A methionine in a loop of the target, a cysteine-rich repeat-containing protein from Gammaproteobacteria, offers a flexible, greasy side chain around which several residues of a nanobody gather. The structures and binding outcomes described here are all computed, and none is measured.

The target sequence is: MQLAKTATKILCTSLLSFGLIACSGHDPVPESKCGEVVKHAQKVLGAMAPSAGELMSQCKAADDSARGCVMAATKKGALAQCL

The starting nanobody is: QVQLQESGGGLVQAGGSLRLSCAASGNNIIINLMGWYRQAPGKERELVASIFRSGITYYADSVKGRFTISRDNAKNTVYLQMNSLKPEDTAVYYCAAVVSEITPGGGIIYTDYDYWGQGTQVTVSS

Co-folded model of the target and the binder:
């Protein structure tokens, strides 16, 4: 019972609950969180990362889906694919 | 395996132009990001310009308006057009890429690997 509720909670329910971007595998992220998005992108991209200023400009111009894609990515190739 | 080959460096007078090229070779690869980095003697390597597969570009403040990055996805090649060169642009310029692999089954393996070229010297004399 509890395991099923936990699995259901993790499954796509949070994505379905928001009804956004058709459950594309990540939650959308608002522009107001660009500080976090930029820090995450710098951490993941490492030596390949653009400057914080350039990343901030792009983050603000992006849509919520693109920011969500970046925040969900943990590998350089996956993150770069979001942009 | 992925190989990056830079070309186009050299000696140029201040105010002049150079065009750098970097060709990436390899089988069954997707190049997600390519960029140019430079390192002057005694300094840390810095990003000059990068371009994502989508076409989105980034530039260092010191080169905005003077340098233009572009890519030819069919050739897996990135270019850096460097105009209005200054002595401060003197450095070894490195091409680098983030690459994903396509499996025989058609899947994509996203990696944490970044590949780097051997570098090409750009010298701008006053």
């Amino acid at each position: 019972m509890q395991l099923a509720k936990t699995a259901t909670k993790i499954l796509c329910t949070s994505l379905l609950s928001f009804g956004l971007i058709a459950c594309s595998g990540h939650d959308p992220v608002p522009e107001s969180k660009c500080g976090e998005v930029v820090k995450h992108a710098q951490k993941v991209l490492g030596a390949m990362a653009p400057s914080a200023g350039e990343l901030m400009s792009q983050c603000k111009a992006a849509d919520d889906s693109a920011r969500g894609c970046v925040m969900a990515a943990t590998k350089k190739g996956a993150l770069a694919q979001c942009l | 395996q992925v190989q990056l080959q830079e070309s186009g460096g050299g000696l140029v007078q201040a105010g002049g132009s150079l065009r750098l090229s970097c060709a990436a070779s390899g089988n069954n690869i997707i190049i997600n990001l390519m960029g140019w980095y430079r390192q002057a003697p005694g300094k840390e390597r810095e990003l000059v310009a990068s371009i994502f597969r989508s076409g989105i570009t980034y530039y260092a403040d010191s080169v905005k308006g003077r340098f233009t990055i572009s890519r030819d996805n069919a050739k897996n090649t990135v270019y850096l057009q460097m105009n209005s060169l200054k002595p401060e642009d003197t450095a070894v310029y490195y091409c680098a890429a983030v690459v994903s692999e396509i499996t025989p089954g058609g899947g994509i393996i996203y990696t944490d690997y970044d590949y780097w070229g051997q570098g090409t010297q750009v010298t701008v004399s006053s």

Numbering runs sequentially along each chain rather than following an antibody scheme. The methionine is target Met48, and the binder's Leu33, Tyr37, Ala96, Val98 and Asp114 all touch it. Every change is made in the binder, starting from the best design so far, called the baseline.

The first variant changes Tyr110 to Asn in CDR3, where the ring lies against target Gly77, Ala78 and Gln81. The change is predicted to be a wash, and the baseline stands. Asn keeps the Gly77 and Ala78 contacts and hydrogen-bonds to Gln81, as does binder Ser100, while binder Asn32 loses its own bond to that residue. The gains and losses seem to cancel.

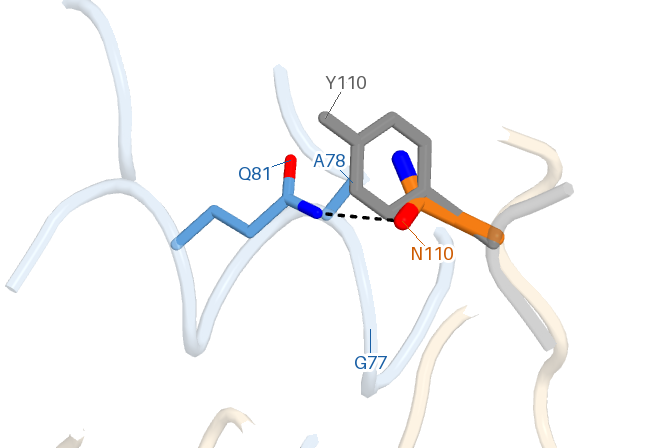
Tyr110 to Asn beside target Gly77, Ala78 and Gln81, with the old side chain gray, the new one orange and the target's residues blue. The close-ups each come from a single predicted structure, whose polar contacts are dashed; the description keeps to bonds found in a majority of the models.

The next variant combines Phe52 to Trp in CDR2 with Thr111 to Ile, Asp112 to Arg and Asp114 to Leu in CDR3. Phe52 touches target Ala80 and Leu83, Thr111 bonds to the Gly77 backbone, and the aspartates meet Lys75 and Lys76, with Asp114 forming a salt bridge. The binder is expected to bind far less avidly. No reliable pose emerges. Removing negative charge beside lysines is a plausible cause, though no change is tested alone.

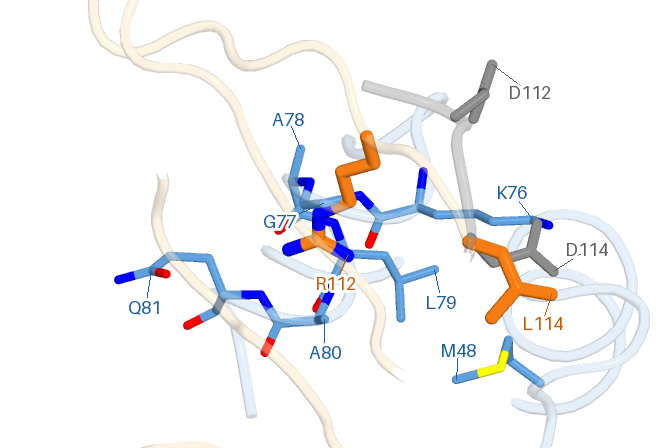
Asp112 to Arg and Asp114 to Leu, laid onto the earlier design's pose near target Met48, Lys76 and Gly77.

Tyr58, in CDR2, rests on target Pro50, Glu54, Leu55 and Gln58. Changing Tyr58 to Glu gives a complex predicted to be looser than the baseline. Its placement is uncertain, but the change presumably removes a useful ring and brings like charge near Glu54.

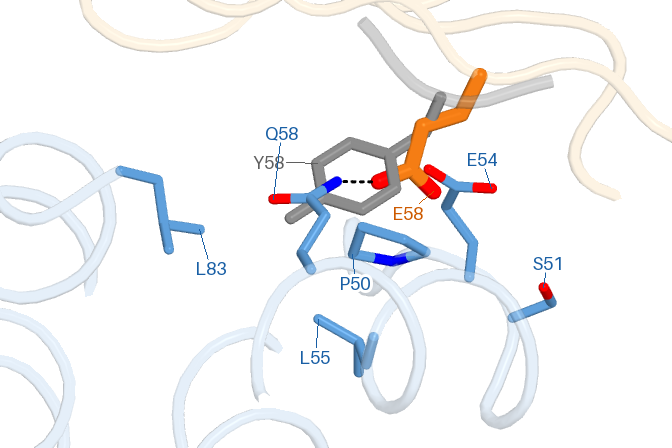
Tyr58 to Glu near target Pro50, Glu54, Leu55 and Gln58.

Leu33 to Arg in CDR1, Ile56 to Leu and Val98 to Leu come together. Leu33 and Val98 flank target Met48, Val98 also reaches Lys76, and Ile56 touches Gln58. The set is predicted to be a major setback. Without a dependable pose, contacts cannot explain it, although arginine may suit the methionine's greasy surroundings poorly.

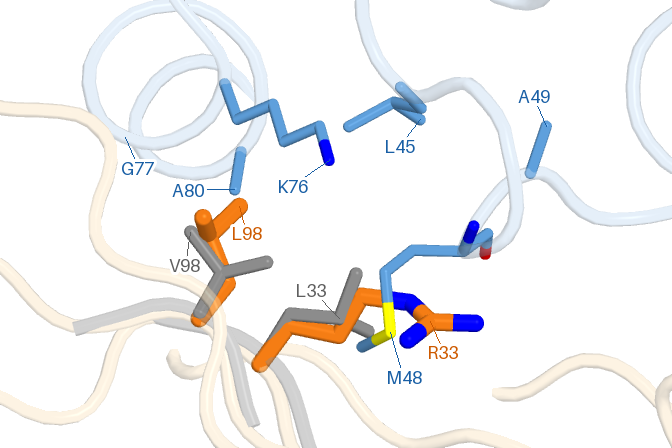
Val98 to Leu and Leu33 to Arg, laid onto the earlier design's pose around target Met48 and Lys76.

Changing Tyr58 to Phe removes the hydroxyl from the ring that covers target Pro50 and Leu55. The binder is expected to bind more avidly, and this becomes the baseline. Phe touches the same residues, so the contacts show no cause. Perhaps the hydroxyl gives up water without finding a partner.

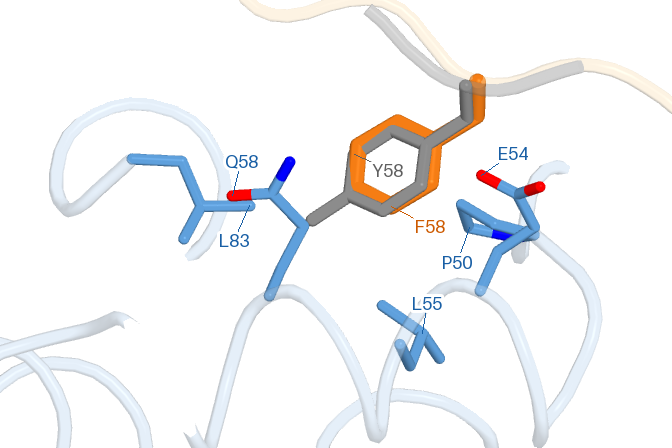
Tyr58 to Phe against target Pro50, Glu54, Leu55 and Gln58.

The next variant pairs Leu33 to Arg and Val98 to Ile, both beside target Met48, with Glu101 to Tyr and Ile109 to Glu, at CDR3 positions lacking steady target contact. Its predicted binding is looser than the baseline's. Arg33 bonds to the Met48 backbone, Ile98 adds Ala80, and the other two remain unengaged. These gains do not explain the result, but partly burying arginine's charge might.

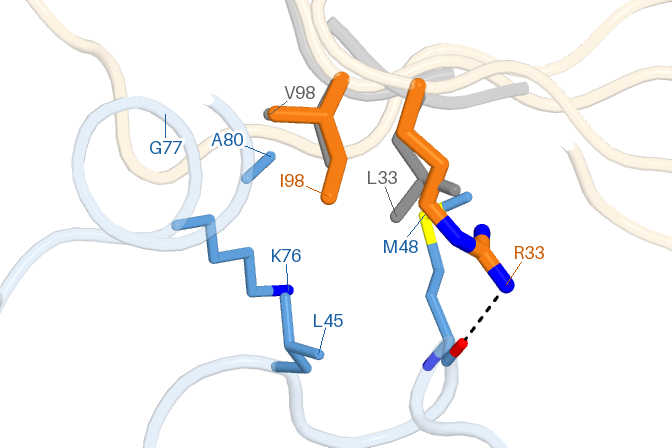
Val98 to Ile and Leu33 to Arg near target Met48, Lys76 and Ala80.

Within CDR3, Val98 to Ile is now combined with Tyr110 to Asn and Asp112 to Trp. Val98 touches target Met48 and Lys76, Tyr110 covers Gly77, Ala78 and Gln81, and Asp112 bonds to the Lys76 backbone. The combination is a predicted improvement, and all three changes carry forward. Ile98 keeps its partners, Asn110 bonds to Gln81, and both Asn110 and Trp112 lie against Lys75. Since Asn110 alone was neutral earlier, fuller packing at 98 or 112 may be responsible.

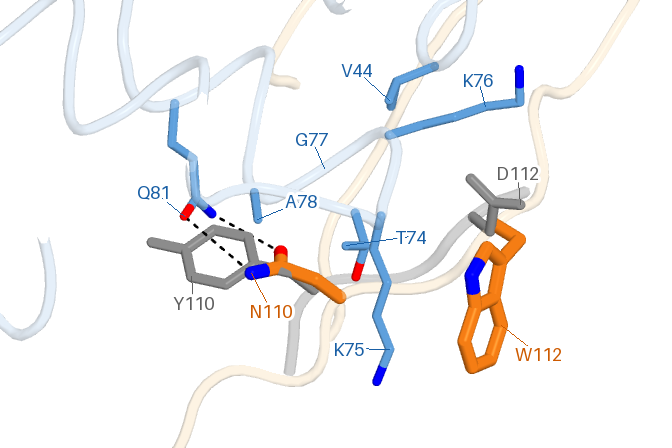
Tyr110 to Asn and Asp112 to Trp beside target Lys75, Lys76, Gly77 and Gln81.

Changing Asp114 to Arg reverses the charge of a residue that touches target Met48 and forms a salt bridge with Lys76. The binder is expected to bind much less avidly. Arg only grazes Met48, the bridge disappears, and binder Trp116 leaves target Ala47. Repulsion from Lys76 is the likely reason.

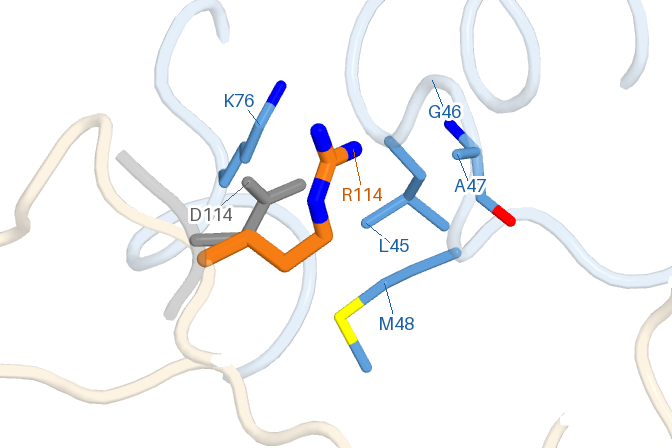
Asp114 to Arg near target Ala47, Met48 and Lys76.

Phe58 to Leu and Asn110 to Leu alter the ring over target Pro50 and Leu55 and the amide bonded to Gln81. The modelled complex is far looser than the baseline. Leu58 no longer touches Glu54 or Leu55, and Leu110 retains only Ala78. Leucine seems to replace neither a broad ring nor a polar group well, though the two effects cannot be separated.

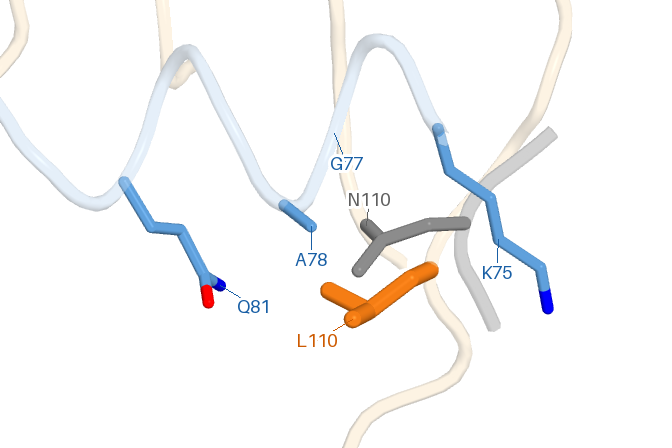
Asn110 to Leu near target Lys75, Gly77, Ala78 and Gln81.

Arg53 to Ile and Ser54 to Gly in CDR2 accompany Thr111 to Ser and Trp112 to Glu. Arg53 has no steady partner, Ser54 and Thr111 bond to the backbones of target Leu83 and Lys76, respectively, and Trp112 rests on Lys75. The set is predicted to be an improvement and becomes the baseline. Ile53 reaches Gln81, Gly54 holds Leu83 through its own backbone, Ser111 adds a backbone bond to Gly77, and Glu112 stays against Lys75. Binder Phe52 also gains target Leu45. Smaller side chains may let the backbones settle together, while glutamate complements the lysine.

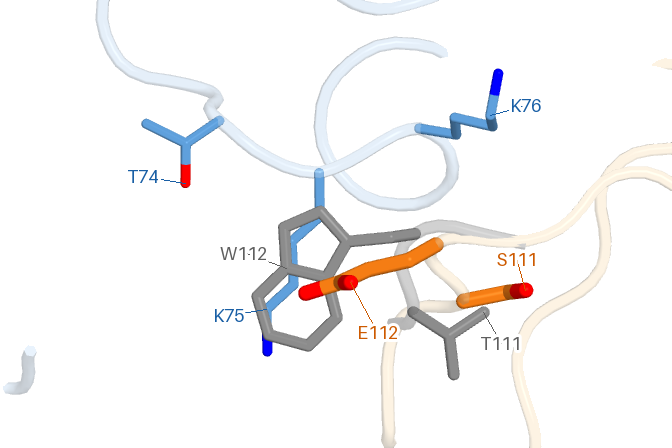
Thr111 to Ser and Trp112 to Glu beside target Thr74, Lys75 and Lys76.

Asn32, in CDR1, touches target Ala80 and hydrogen-bonds to Gln81. With Asn32 to Val, the binder is expected to bind less avidly. Valine touches both residues but cannot make the bond, which probably accounts for the loss.

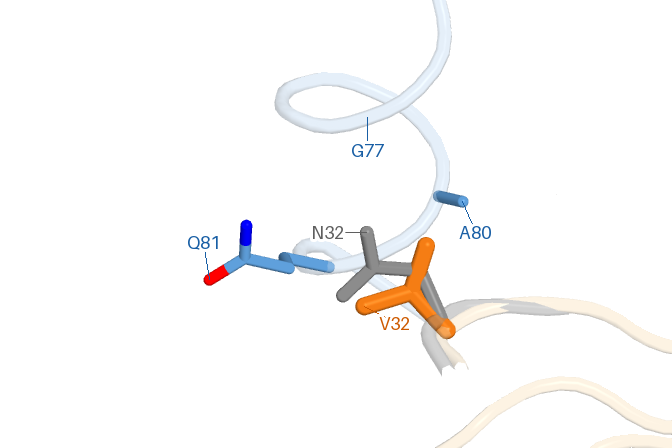
Asn32 to Val near target Gly77, Ala80 and Gln81.

Asn32 to Gln and Asn110 to Tyr replace two amides that bond to target Gln81. Predicted binding is tighter, and both changes enter the baseline. Gln32 preserves its bond and extends to Gly77, while Tyr110 spreads across Lys75, Gly77, Ala78 and Gln81. The wider coverage may outweigh the bonds to Gln81 lost from binder residues 100 and 110.

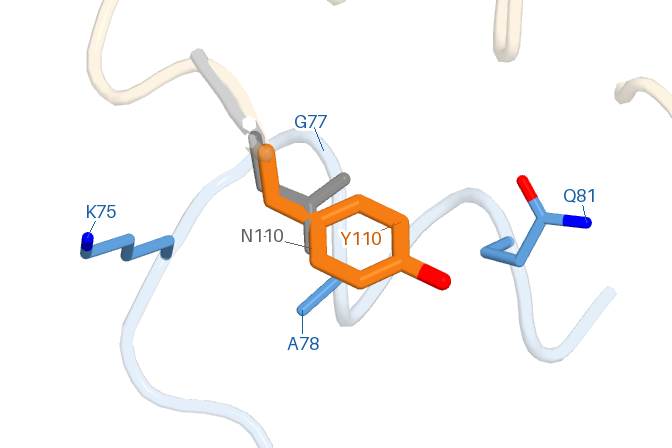
Asn110 to Tyr against target Lys75, Gly77, Ala78 and Gln81.

Gln32 to Tyr and Ile98 to Tyr put rings in place of the amide bonded to target Gln81 and the branched side chain on Met48 and Lys76. The pair is predicted to be a severe setback. The Gln81 bond vanishes, and neither Tyr98 nor binder Ala96 touches Met48. The rings may be too bulky for these spaces.

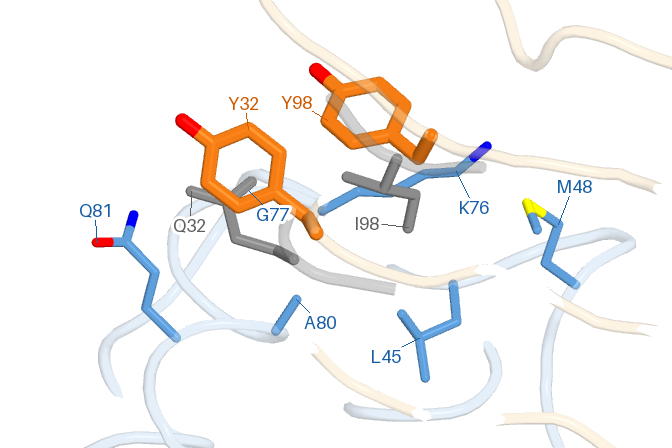
Gln32 to Tyr and Ile98 to Tyr near target Met48, Lys76, Gly77 and Gln81.

Ala96 to Tyr enlarges a CDR3 residue against target Met48, while Tyr113 to Ala trims one that merely brushes Lys76. The binder is expected to bind less avidly. Tyr96 touches Met48, but framework Tyr37 loses both its packing and its hydrogen bond there, and Trp116 leaves target Ala47. The new ring appears to crowd its neighbors, although Ala113, now out of contact, may contribute.

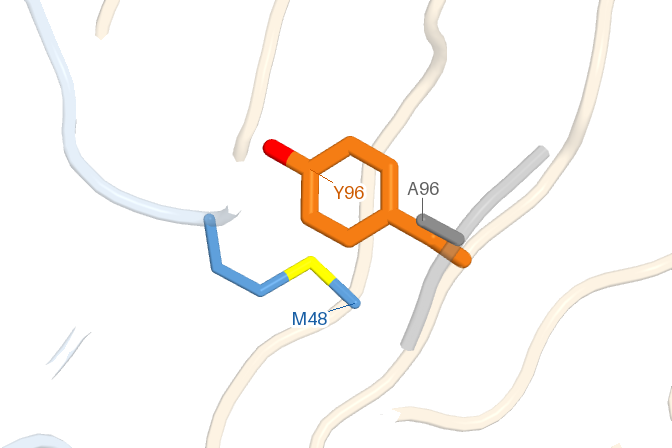
Ala96 to Tyr beside target Met48.

The next variant joins Phe52 to Leu, Ala97 to Gly and Asp114 to Glu. Phe52 spans target Leu45, Ala80 and Leu83, Ala97 grazes Met48, and Asp114 lies against Met48 and Lys76. The modelled complex is much looser than the baseline. Glu114 forms a salt bridge with Lys76 and Gly97 still skims Met48, but Leu52 keeps only Leu83, and binder Gln32 and Ile53 lose their packing on Gln81. The missing ring is a reasonable suspect, though it is not isolated.

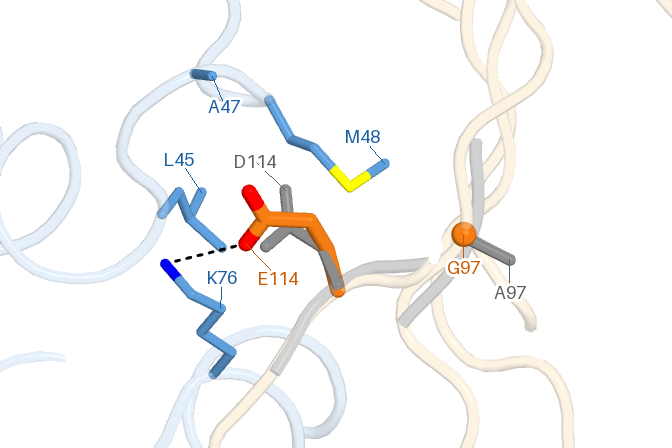
Asp114 to Glu and Ala97 to Gly near target Met48 and Lys76.

Gly54 to Ser and Phe58 to Tyr restore starting residues at the bond to target Leu83 and the patch around Pro50. This is predicted to be a large setback. Ser54 still bonds to Leu83 and Tyr58 keeps the ring's partners, but binder Ile56, between them, loses target Gln58 and Leu83. The added groups may shift this stretch of CDR2, consistent with the earlier preference for Phe.

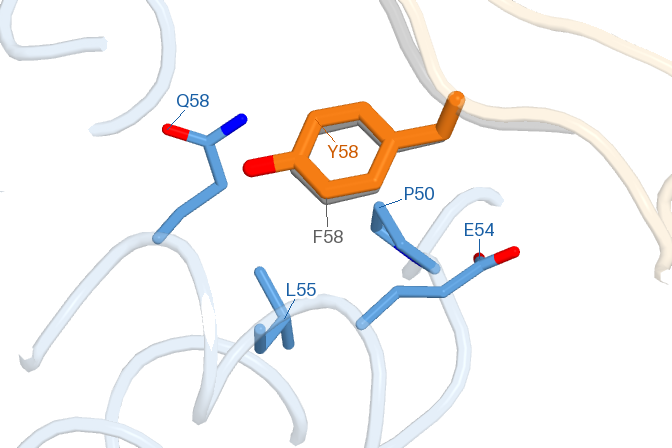
Phe58 to Tyr against target Pro50, Glu54, Leu55 and Gln58.

Changing Gln32 to Thr shortens the side chain that touches target Gly77 and Ala80 and bonds to Gln81. The binder is expected to bind far less avidly. Only the Ala80 contact survives. Polarity alone seems insufficient without the reach and geometry of an amide.

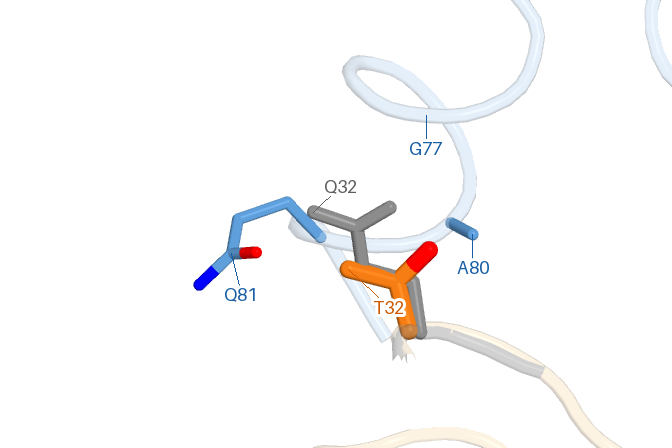
Gln32 to Thr near target Gly77, Ala80 and Gln81.

Ile53 to Arg replaces a compact side chain resting on target Gln81. Predicted binding is looser than the baseline's. Arg makes only glancing contact, and binder Gln32 also loses its packing on Gln81. This suggests that Ile53 contributed to the gain when it first arrived.

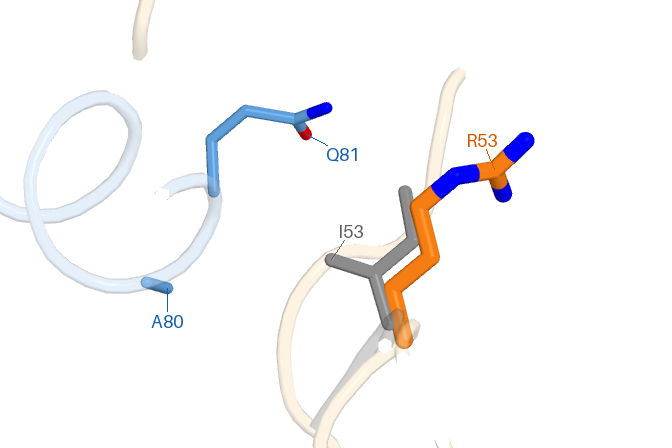
Ile53 to Arg beside target Ala80 and Gln81.

The best design is therefore the baseline established by Asn32 to Gln and Asn110 to Tyr. It differs from the start by Gln32, Ile53, Gly54, Phe58, Ile98, Ser111 and Glu112, and it is predicted to bind far better, with a confidently modelled interface.

Its sequence is: QVQLQESGGGLVQAGGSLRLSCAASGNNIIIQLMGWYRQAPGKERELVASIFIGGITFYADSVKGRFTISRDNAKNTVYLQMNSLKPEDTAVYYCAAIVSEITPGGGIIYSEYDYWGQGTQVTVSS

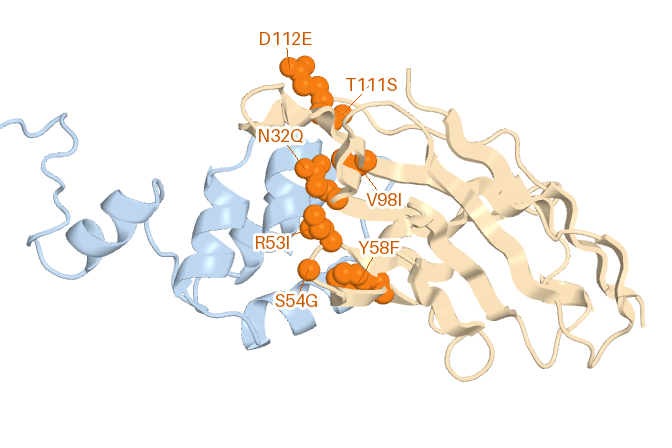
The final complex, with the target pale blue, the binder pale orange and the side chains that differ from the start as orange spheres.

The predictions favor a binder that surrounds target Met48 with Leu33, Tyr37, a small Ala96, Ile98 and Trp116. They favor aromatic rings on the neighboring patches, with Phe58 over target Pro50 and Leu55 and Phe52 across Leu45, Ala80 and Leu83. Target Gln81 is best served by an amide at binder position 32 and nonpolar support from Ile53, while position 110 accepts Tyr or Asn. Near target Lys75 and Lys76, the favored design is acidic, with Glu112 forming a salt bridge to the former and Asp114 lying against the latter. Small residues at 54 and 111 accompany its backbone hydrogen bonds.

The clearest things to avoid are arginine at 114 or 53, glutamate or tyrosine at 58, and valine or threonine at 32. Combined changes also caution, less firmly, against arginine at 33, tyrosine at 96 or 98, and leucine in place of either phenylalanine.